Student: The target is an isoprenylcysteine carboxylmethyltransferase family protein from Actinomycetes, possibly one domain of it: MSALWDRTPLPAEHAVTMTAGLLLHARTRTRLPEGLAPAGWIVLVAGLGLNLWAVRARGVGDIDDPDRLVTAGPYALTRNPMYVGWSLLHLGTGLAARSPWLLAGWPLAAVMVHRAVLREERQLASLFGDEQASYARRVPRYW

Student: The binder is a nanobody, numbered here straight along the chain rather than by an antibody scheme: DVQLVESGGGLVQPGGSLRLSCAASESISSFYLMAWYRQGPGEQRELVAVITRSLRIMYADSVKGRFTISRDNAKNMVYLLMSNLRPEDTAVYYCNRGRGEPWGQGTQVTVSS

Co-folded model of the target and the binder:
Amino acid sequence: MSALWDRTPLPAEHAVTMTAGLLLHARTRTRLPEGLAPAGWIVLVAGLGLNLWAVRARGVGDIDDPDRLVTAGPYALTRNPMYVGWSLLHLGTGLAARSPWLLAGWPLAAVMVHRAVLREERQLASLFGDEQASYARRVPRYW
Amino acid sequence: DVQLVESGGGLVQPGGSLRLSCAASESISSFYLMAWYRQGPGEQRELVAVITRSLRIMYADSVKGRFTISRDNAKNMVYLLMSNLRPEDTAVYYCNRGRGEPWGQGTQVTVSS
């Protein structure tokens, strides 16, 4: 039985930076204003929703789409809905927990994820160049 | 050395189904993509399907709608579910990181009428 993590795996970049942020959060008293926590929960739910939407768009059991690429649903809005979703989960968790340390980890994770995305897209282009190029002209990498 | 072992091939009638498996010796969560290729008798190896680390999926036109690629990072496995098989799908199937060498031994799929 595959776990939910196999369908929306947590990127190591976010796992490492969030772990470090949580350790610092546990060892310090520094907190963001309490008024930011509700916005954090909203962002967190949005990130979860985007990841779940991306799972459905990849068609668990529904692969009869005639396109060679999966470009439906959130993939019509962004080439990387999973990474956008995990970024929202990271930011939302930081705000909801009122942790400046979790938020500080986000830019580092984002840079590392961006580098990974560029490598992934280069490999895709080497295998499906014309199709990837057409998709890239129509849909932004993130937003 | 990353070792990729293909299995699940066999003899099947036209219209039948098979599920191929690819077991990796290292965590596949660190690979940016995984791919299935096939090589028919006297033919060059051709790309069949790709699944990326971010779970983007692409298929060759010849198999679109009939084949499904998936990955299971917890089990370190990549799968290719082949449905509605045709004699022209007869080939040795290989999984790969999309970089070419090294190739495994592959798994033979034979669709005979």

Student: How does this starting design sit on the target?

Tutor: Mostly through CDR2, with help from CDR1 and the neighboring framework. Everything here about structure and binding is computed; nothing has been measured. In the model, binder R53 and R56 form salt bridges with target E13 and E121. Binder S54 and T52 hydrogen-bond to target E120, and binder Y32 to target R119. Binder L33, L47, V50 and M58 cover a greasy patch around target L124, L127 and F128. Binder L55 reaches target R7 and R58, while the backbone of binder Y59 pairs with target R68.

Student: Start with L55 in CDR2. True or false: relative to the template, L55W is predicted to favor binding to the target.

Tutor: False; predicted binding is about the same, so the template stays as it is. L55 lies against target R7 and R58. W55 keeps both, adds M82, and its backbone hydrogen-bonds to Y75. The extra contacts bring no predicted gain, and the model doesn't show why. A large aromatic side chain is at least tolerated here.

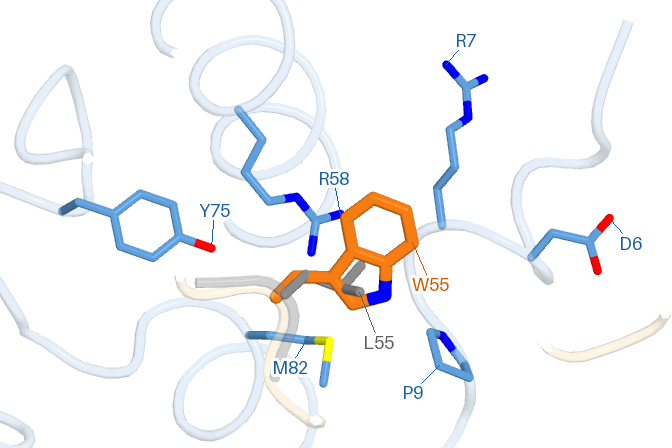
L55W in close-up, old side chain gray and new one orange, with target residues including R7, R58, Y75 and M82 in blue. In every panel, a dashed line is a polar contact in that particular model; the text counts only contacts that most of the models share.

Student: Next door is S54. Does S54T hurt the binder's predicted binding?

Tutor: Yes, it is predicted to hurt, so S54 stays. Serine touches target Y83 and hydrogen-bonds to E120 through both its side chain and its backbone. For threonine the model settles on no reliable placement. Threonine keeps the hydroxyl but adds a methyl group, so a likely reason is that there is little room for extra bulk.

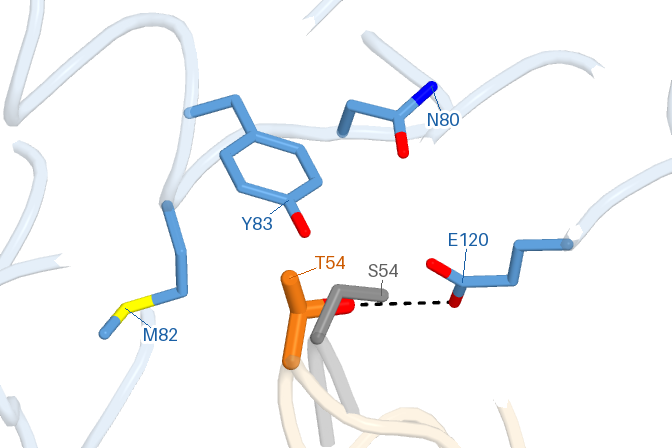
S54T in close-up, with target N80, M82, Y83 and E120.

Student: In CDR3, does R99G improve the predicted affinity of this binder for the target?

Tutor: No, predicted affinity holds steady, and the template is unchanged. R99 only grazes target Q123, and G99 has no lasting contact with the target at all. Since the arginine was doing so little at the interface, losing its long charged side chain probably costs little.

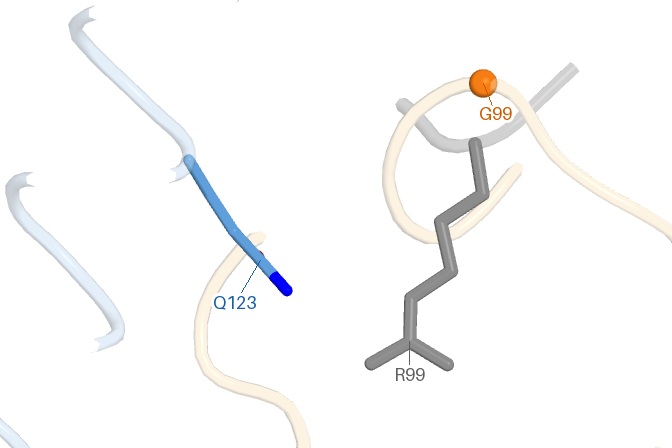
R99G in close-up, with target Q123.

Student: Back to position 54, with a much larger side chain. What is S54R expected to do to affinity for the target?

Tutor: Reduce it, by a large margin in the prediction, so the template keeps S54. One might hope that a positive charge would suit target E120, which serine already contacts. Yet the model finds no dependable position for the arginine. Its size is the likely problem: it is far bulkier than threonine, which was also predicted to be worse here.

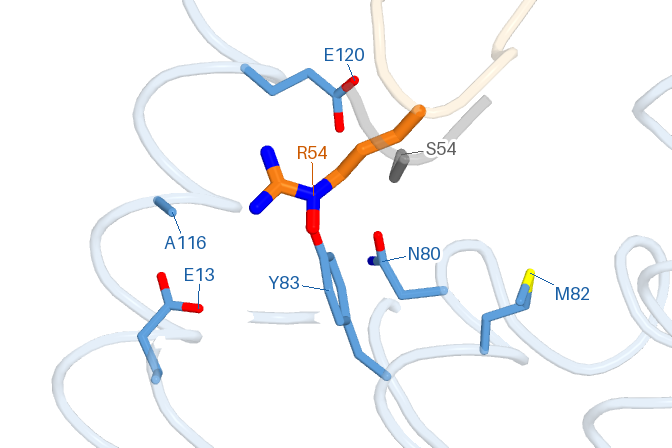
S54R in close-up, with target E13, Y83, A116 and E120 among the residues drawn.

Student: Categorise R53F, also in CDR2, by its predicted effect: affinity-enhancing, affinity-reducing or affinity-neutral.

Tutor: Affinity-reducing, by prediction, so R53 remains. The arginine forms a salt bridge with target E13. Phenylalanine has no charge to offer that acid, and the model can't place it with confidence. Loss of the charge pairing is the probable reason.

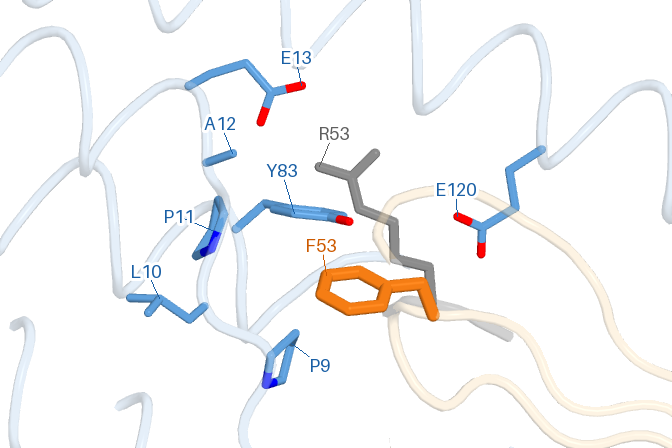
R53F in close-up, with target E13, Y83 and E120 among the residues drawn.

Student: Y59 sits at the end of CDR2. True or false: compared with the template, Y59A changes predicted binding to the target very little.

Tutor: False; binding is predicted to improve, and Y59A is carried forward into the template. That is surprising from the contacts at position 59 alone. The tyrosine's backbone hydrogen-bonds with target R68, whereas A59 merely grazes F128. Elsewhere, though, binder M58 now touches target Q132, and binder K64 forms a salt bridge with target E131. Those gains may offset the loss, but the contacts don't establish that they cause the improvement.

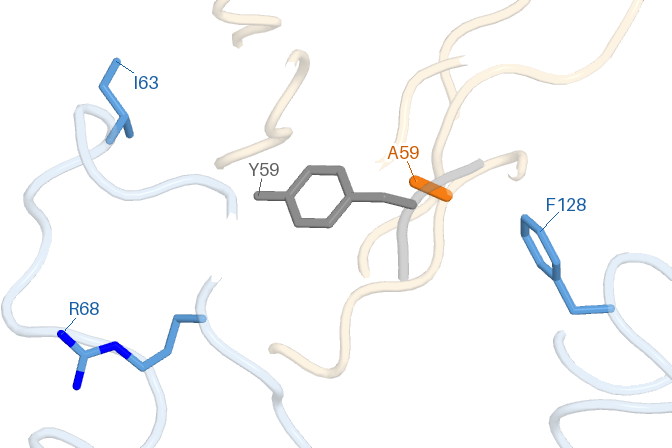
Y59A in close-up, with target I63, R68 and F128.

Student: With Y59A in the template, take T52. True or false: T52I is predicted to favor binding.

Tutor: False; it is predicted to disfavor binding, and T52 stays. The threonine rests against target E120 and L124, one acidic neighbor and one greasy one. Isoleucine could suit the leucine, but it has no hydroxyl to offer the acid, and the model gives it no trustworthy placement. The loss of polarity beside E120 is a plausible reason.

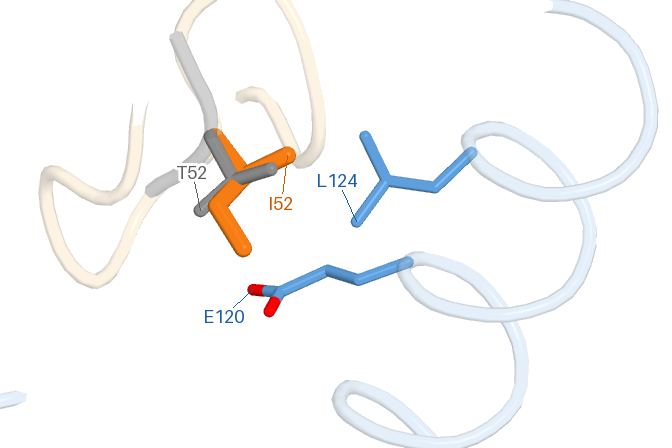
T52I in close-up, with target E120 and L124.

Student: Does R56W hurt the binder's predicted binding?

Tutor: Yes, the predicted loss is large, so R56 is kept. This arginine does several jobs at once: a salt bridge with target E121, a hydrogen bond to Q132, and contact with the ring of Y135. Tryptophan could in principle meet the tyrosine, but it can't replace the charge. The model finds no convincing position for it, and the lost pairing with E121 is the likeliest cost.

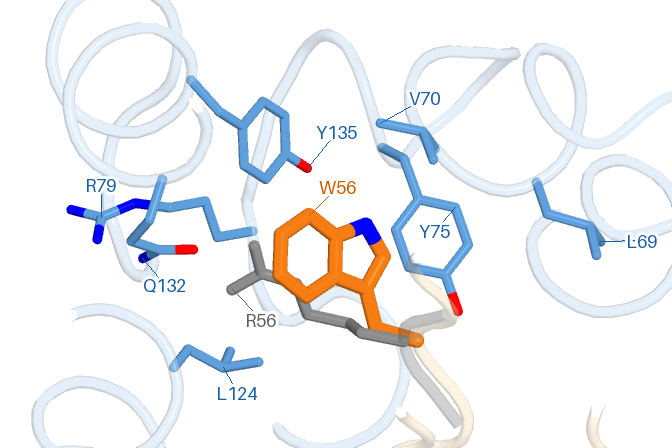
R56W in close-up, with target R79, L124, Q132 and Y135 among the residues drawn.

Student: Position 54 again, this time with no side chain at all. Does S54G improve the predicted affinity?

Tutor: Yes, by a large margin in the prediction, and the template now carries Y59A/S54G. Glycine gives up the serine's side-chain hydrogen bond to target E120, but its backbone bonds to both Y83 and E120. Nearby, binder R53 comes to rest on target Y83, and the backbone of binder L55 hydrogen-bonds to Y75. A tight fit explains all three replacements here: threonine and arginine add bulk and are predicted to be worse, while glycine removes it and is predicted to be better. That remains an inference.

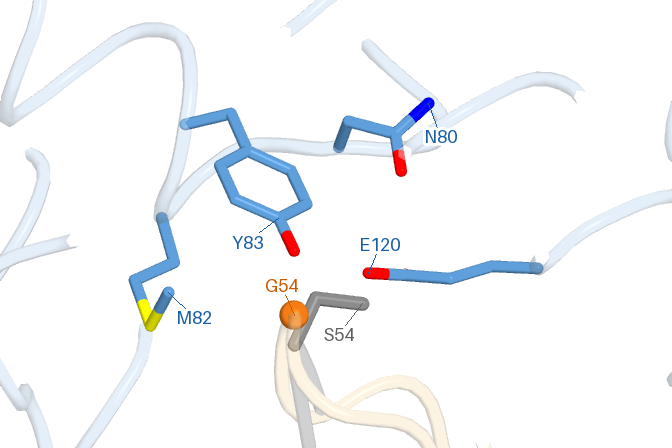
S54G in close-up, with target N80, M82, Y83 and E120.

Student: In CDR1, L33 faces the target's greasy patch. What is L33Q expected to do to affinity?

Tutor: Reduce it, and by a lot, so the leucine stays. L33 packs against target Q123, L124 and L127; Q33 keeps only Q123. Binder V50 picks up L127, but the backbone bond from binder L55 to Y75 disappears. Putting a polar amide where the neighbors are leucines is the likely fault.

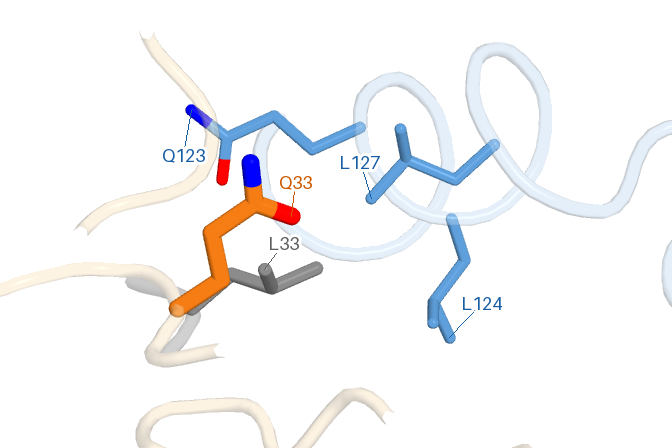
L33Q in close-up, with target Q123, L124 and L127.

Student: Categorise L55S by its predicted effect: affinity-enhancing, affinity-reducing or affinity-neutral.

Tutor: Affinity-reducing, by prediction, and the template is retained. In the current template L55 covers target R7, R58 and M82, and its backbone bonds to Y75. S55 touches only R58. Serine is small and polar, so it probably can't supply the nonpolar surface that leucine does.

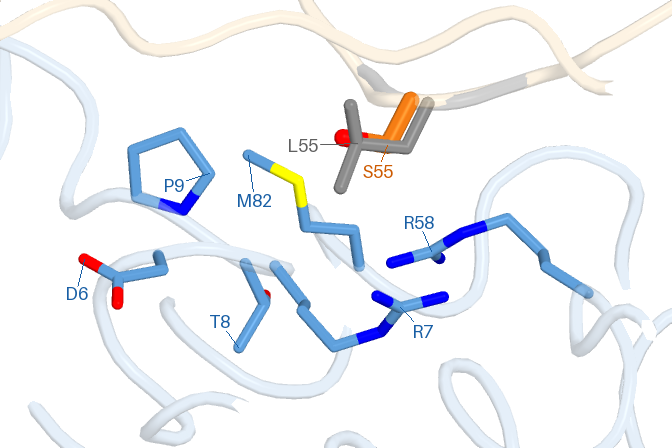
L55S in close-up, with target R7, R58 and M82 among the residues drawn.

Student: True or false: compared with the template, L33D changes predicted binding very little.

Tutor: False; binding is predicted to deteriorate badly, so L33 remains. The leucine's contacts with target Q123, L124 and L127 give way to a side chain the model can't place reliably. A negative charge beside two leucines is a poor match, which agrees with the result for glutamine.

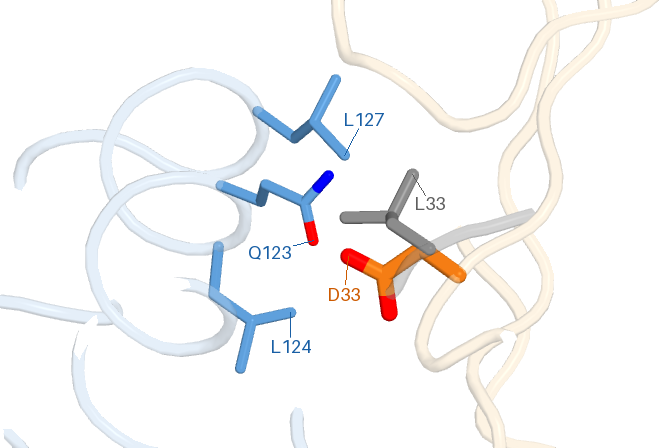
L33D in close-up, with target Q123, L124 and L127.

Student: R53K keeps the positive charge. True or false: it is predicted to favor binding.

Tutor: False; it is predicted to weaken binding, and the arginine stays. In this template R53 forms salt bridges with both target E13 and E120, and it also hydrogen-bonds to Y83 and lies against it. K53 retains only the salt bridge with E13. Charge alone therefore seems insufficient; arginine's larger polar head can probably serve more partners at once.

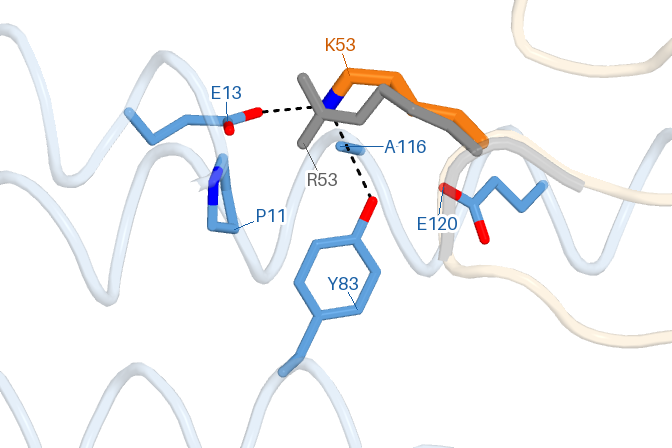
R53K in close-up, with target E13, Y83 and E120 among the residues drawn.

Student: Y32 is in CDR1. Does Y32W hurt predicted binding?

Tutor: Yes, it is predicted to be worse, so Y32 is kept. Both side chains lie against target A116, R119 and E120. What goes missing is the tyrosine's hydrogen bond to R119. Since the aromatic contact survives, losing the hydroxyl is the likeliest reason.

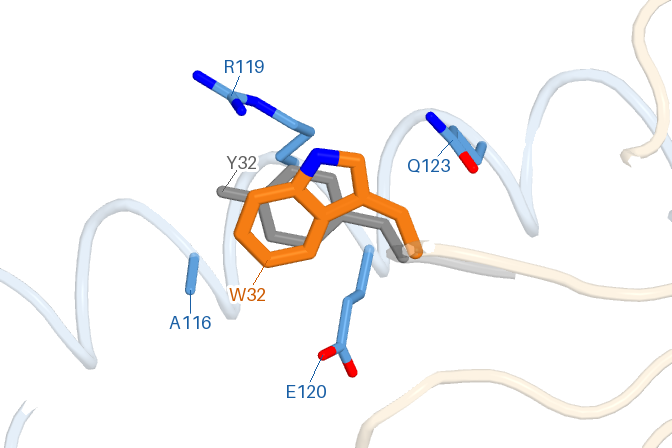
Y32W in close-up, with target A116, R119, E120 and Q123.

Student: Does L33A, a smaller but still nonpolar replacement, improve the predicted affinity?

Tutor: No, predicted affinity is steady, and the template doesn't change. A33 loses target L124 and L127 but still touches Q123, and its backbone hydrogen-bonds there. Binder V50 moves onto L127, and the backbone of binder R97 also bonds to Q123. These may compensate for the lost bulk. Set beside glutamine and aspartate, the result suggests that staying nonpolar matters more here than filling the space.

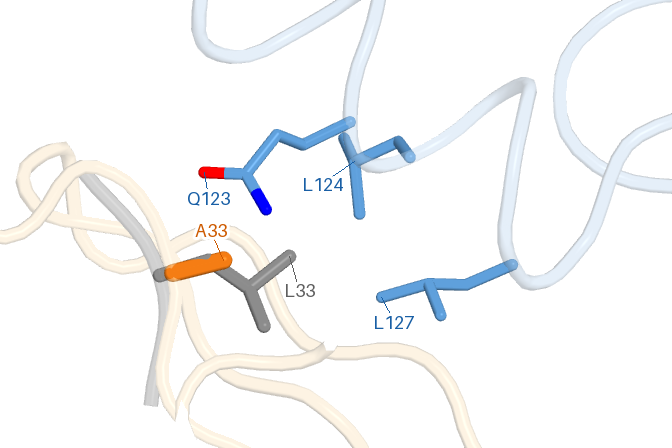
L33A in close-up, with target Q123, L124 and L127.

Student: What is R56P expected to do to affinity for the target?

Tutor: Reduce it severely, so R56 stays. The arginine sits uncomfortably near target R79, a like charge, but it also pairs with E121, hydrogen-bonds to Q132, and packs on L124 and Y135. P56 touches only Y75 and Y135. The loop around it shifts its contacts too: binder T52 loses its hydrogen bond to E120, and binder R53 leaves Y83, while new backbone bonds form to R58 and Y75. As with tryptophan, the missing positive charge is a likely cause.

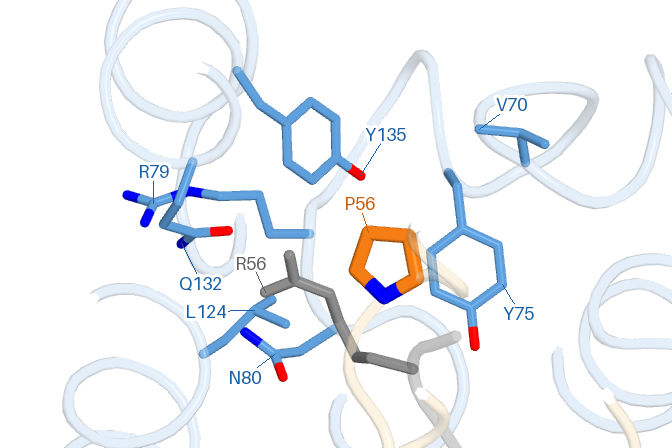
R56P in close-up, with target Y75, R79, Q132 and Y135 among the residues drawn.

Student: Categorise L55D by its predicted effect: affinity-enhancing, affinity-reducing or affinity-neutral.

Tutor: Affinity-reducing, and strongly so in the prediction; L55 is kept. D55 does gain a salt bridge with target R58 and still touches M82. But it loses R7 and the backbone bond to Y75, and the salt bridge between binder R56 and target E121 goes as well. One new charge pair evidently doesn't make up for the greasy side chain and the disturbance nearby.

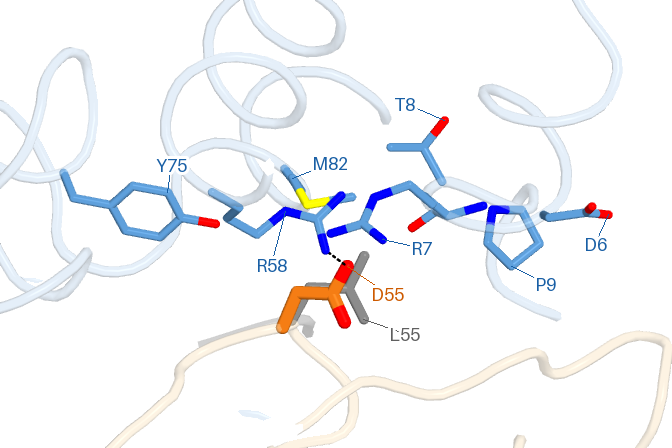
L55D in close-up, with target R7, R58, Y75 and M82 among the residues drawn.

Student: True or false: compared with the template, M58V changes predicted binding very little.

Tutor: False; binding is predicted to deteriorate, and M58 stays. Methionine spans target L124, F128, E131 and Q132. V58 keeps the first two and loses the others. Both side chains are nonpolar, so valine's shorter reach is the probable reason.

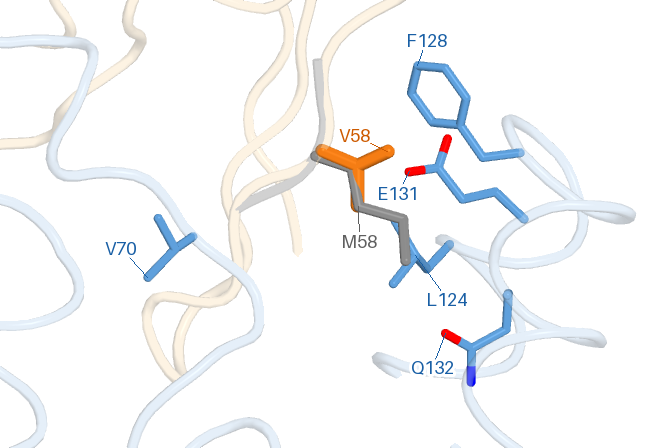
M58V in close-up, with target L124, F128, E131 and Q132 among the residues drawn.

Student: That was the last replacement. Which design comes out best?

Tutor: The Y59A/S54G variant, predicted to bind far better than the starting design, with moderate confidence in its modelled interface: DVQLVESGGGLVQPGGSLRLSCAASESISSFYLMAWYRQGPGEQRELVAVITRGLRIMAADSVKGRFTISRDNAKNMVYLLMSNLRPEDTAVYYCNRGRGEPWGQGTQVTVSS

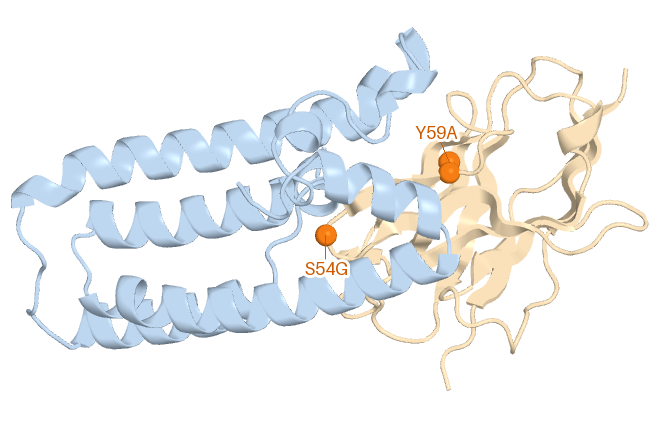
The whole complex, target pale blue and binder pale orange, with the side chains that differ from the start shown as orange spheres.

Student: So what does this target want from a binder?

Tutor: The predictions favor a CDR2 loop that brings positive charge to the target's acids and fits closely between them. Position 53 wants arginine, reaching E13, E120 and Y83; lysine and phenylalanine both fall short. Position 56 also wants arginine, for E121 and Q132. Between them, position 54 wants glycine, and added bulk should be avoided. Position 52 favors threonine beside E120 over isoleucine.

Around these, the target wants nonpolar surface. Position 55 suits leucine, with serine and aspartate to be avoided; tryptophan looked neutral, but only while serine was still at 54. Position 33 accepts leucine or alanine, but not glutamine or aspartate. Position 58 prefers methionine's length, and position 32 prefers tyrosine, which combines an aromatic ring with a hydroxyl for R119.

Two points carry more doubt. Alanine at 59 is predicted to help, though its own contacts don't say why. Position 99 appears free to vary, since glycine there changed little.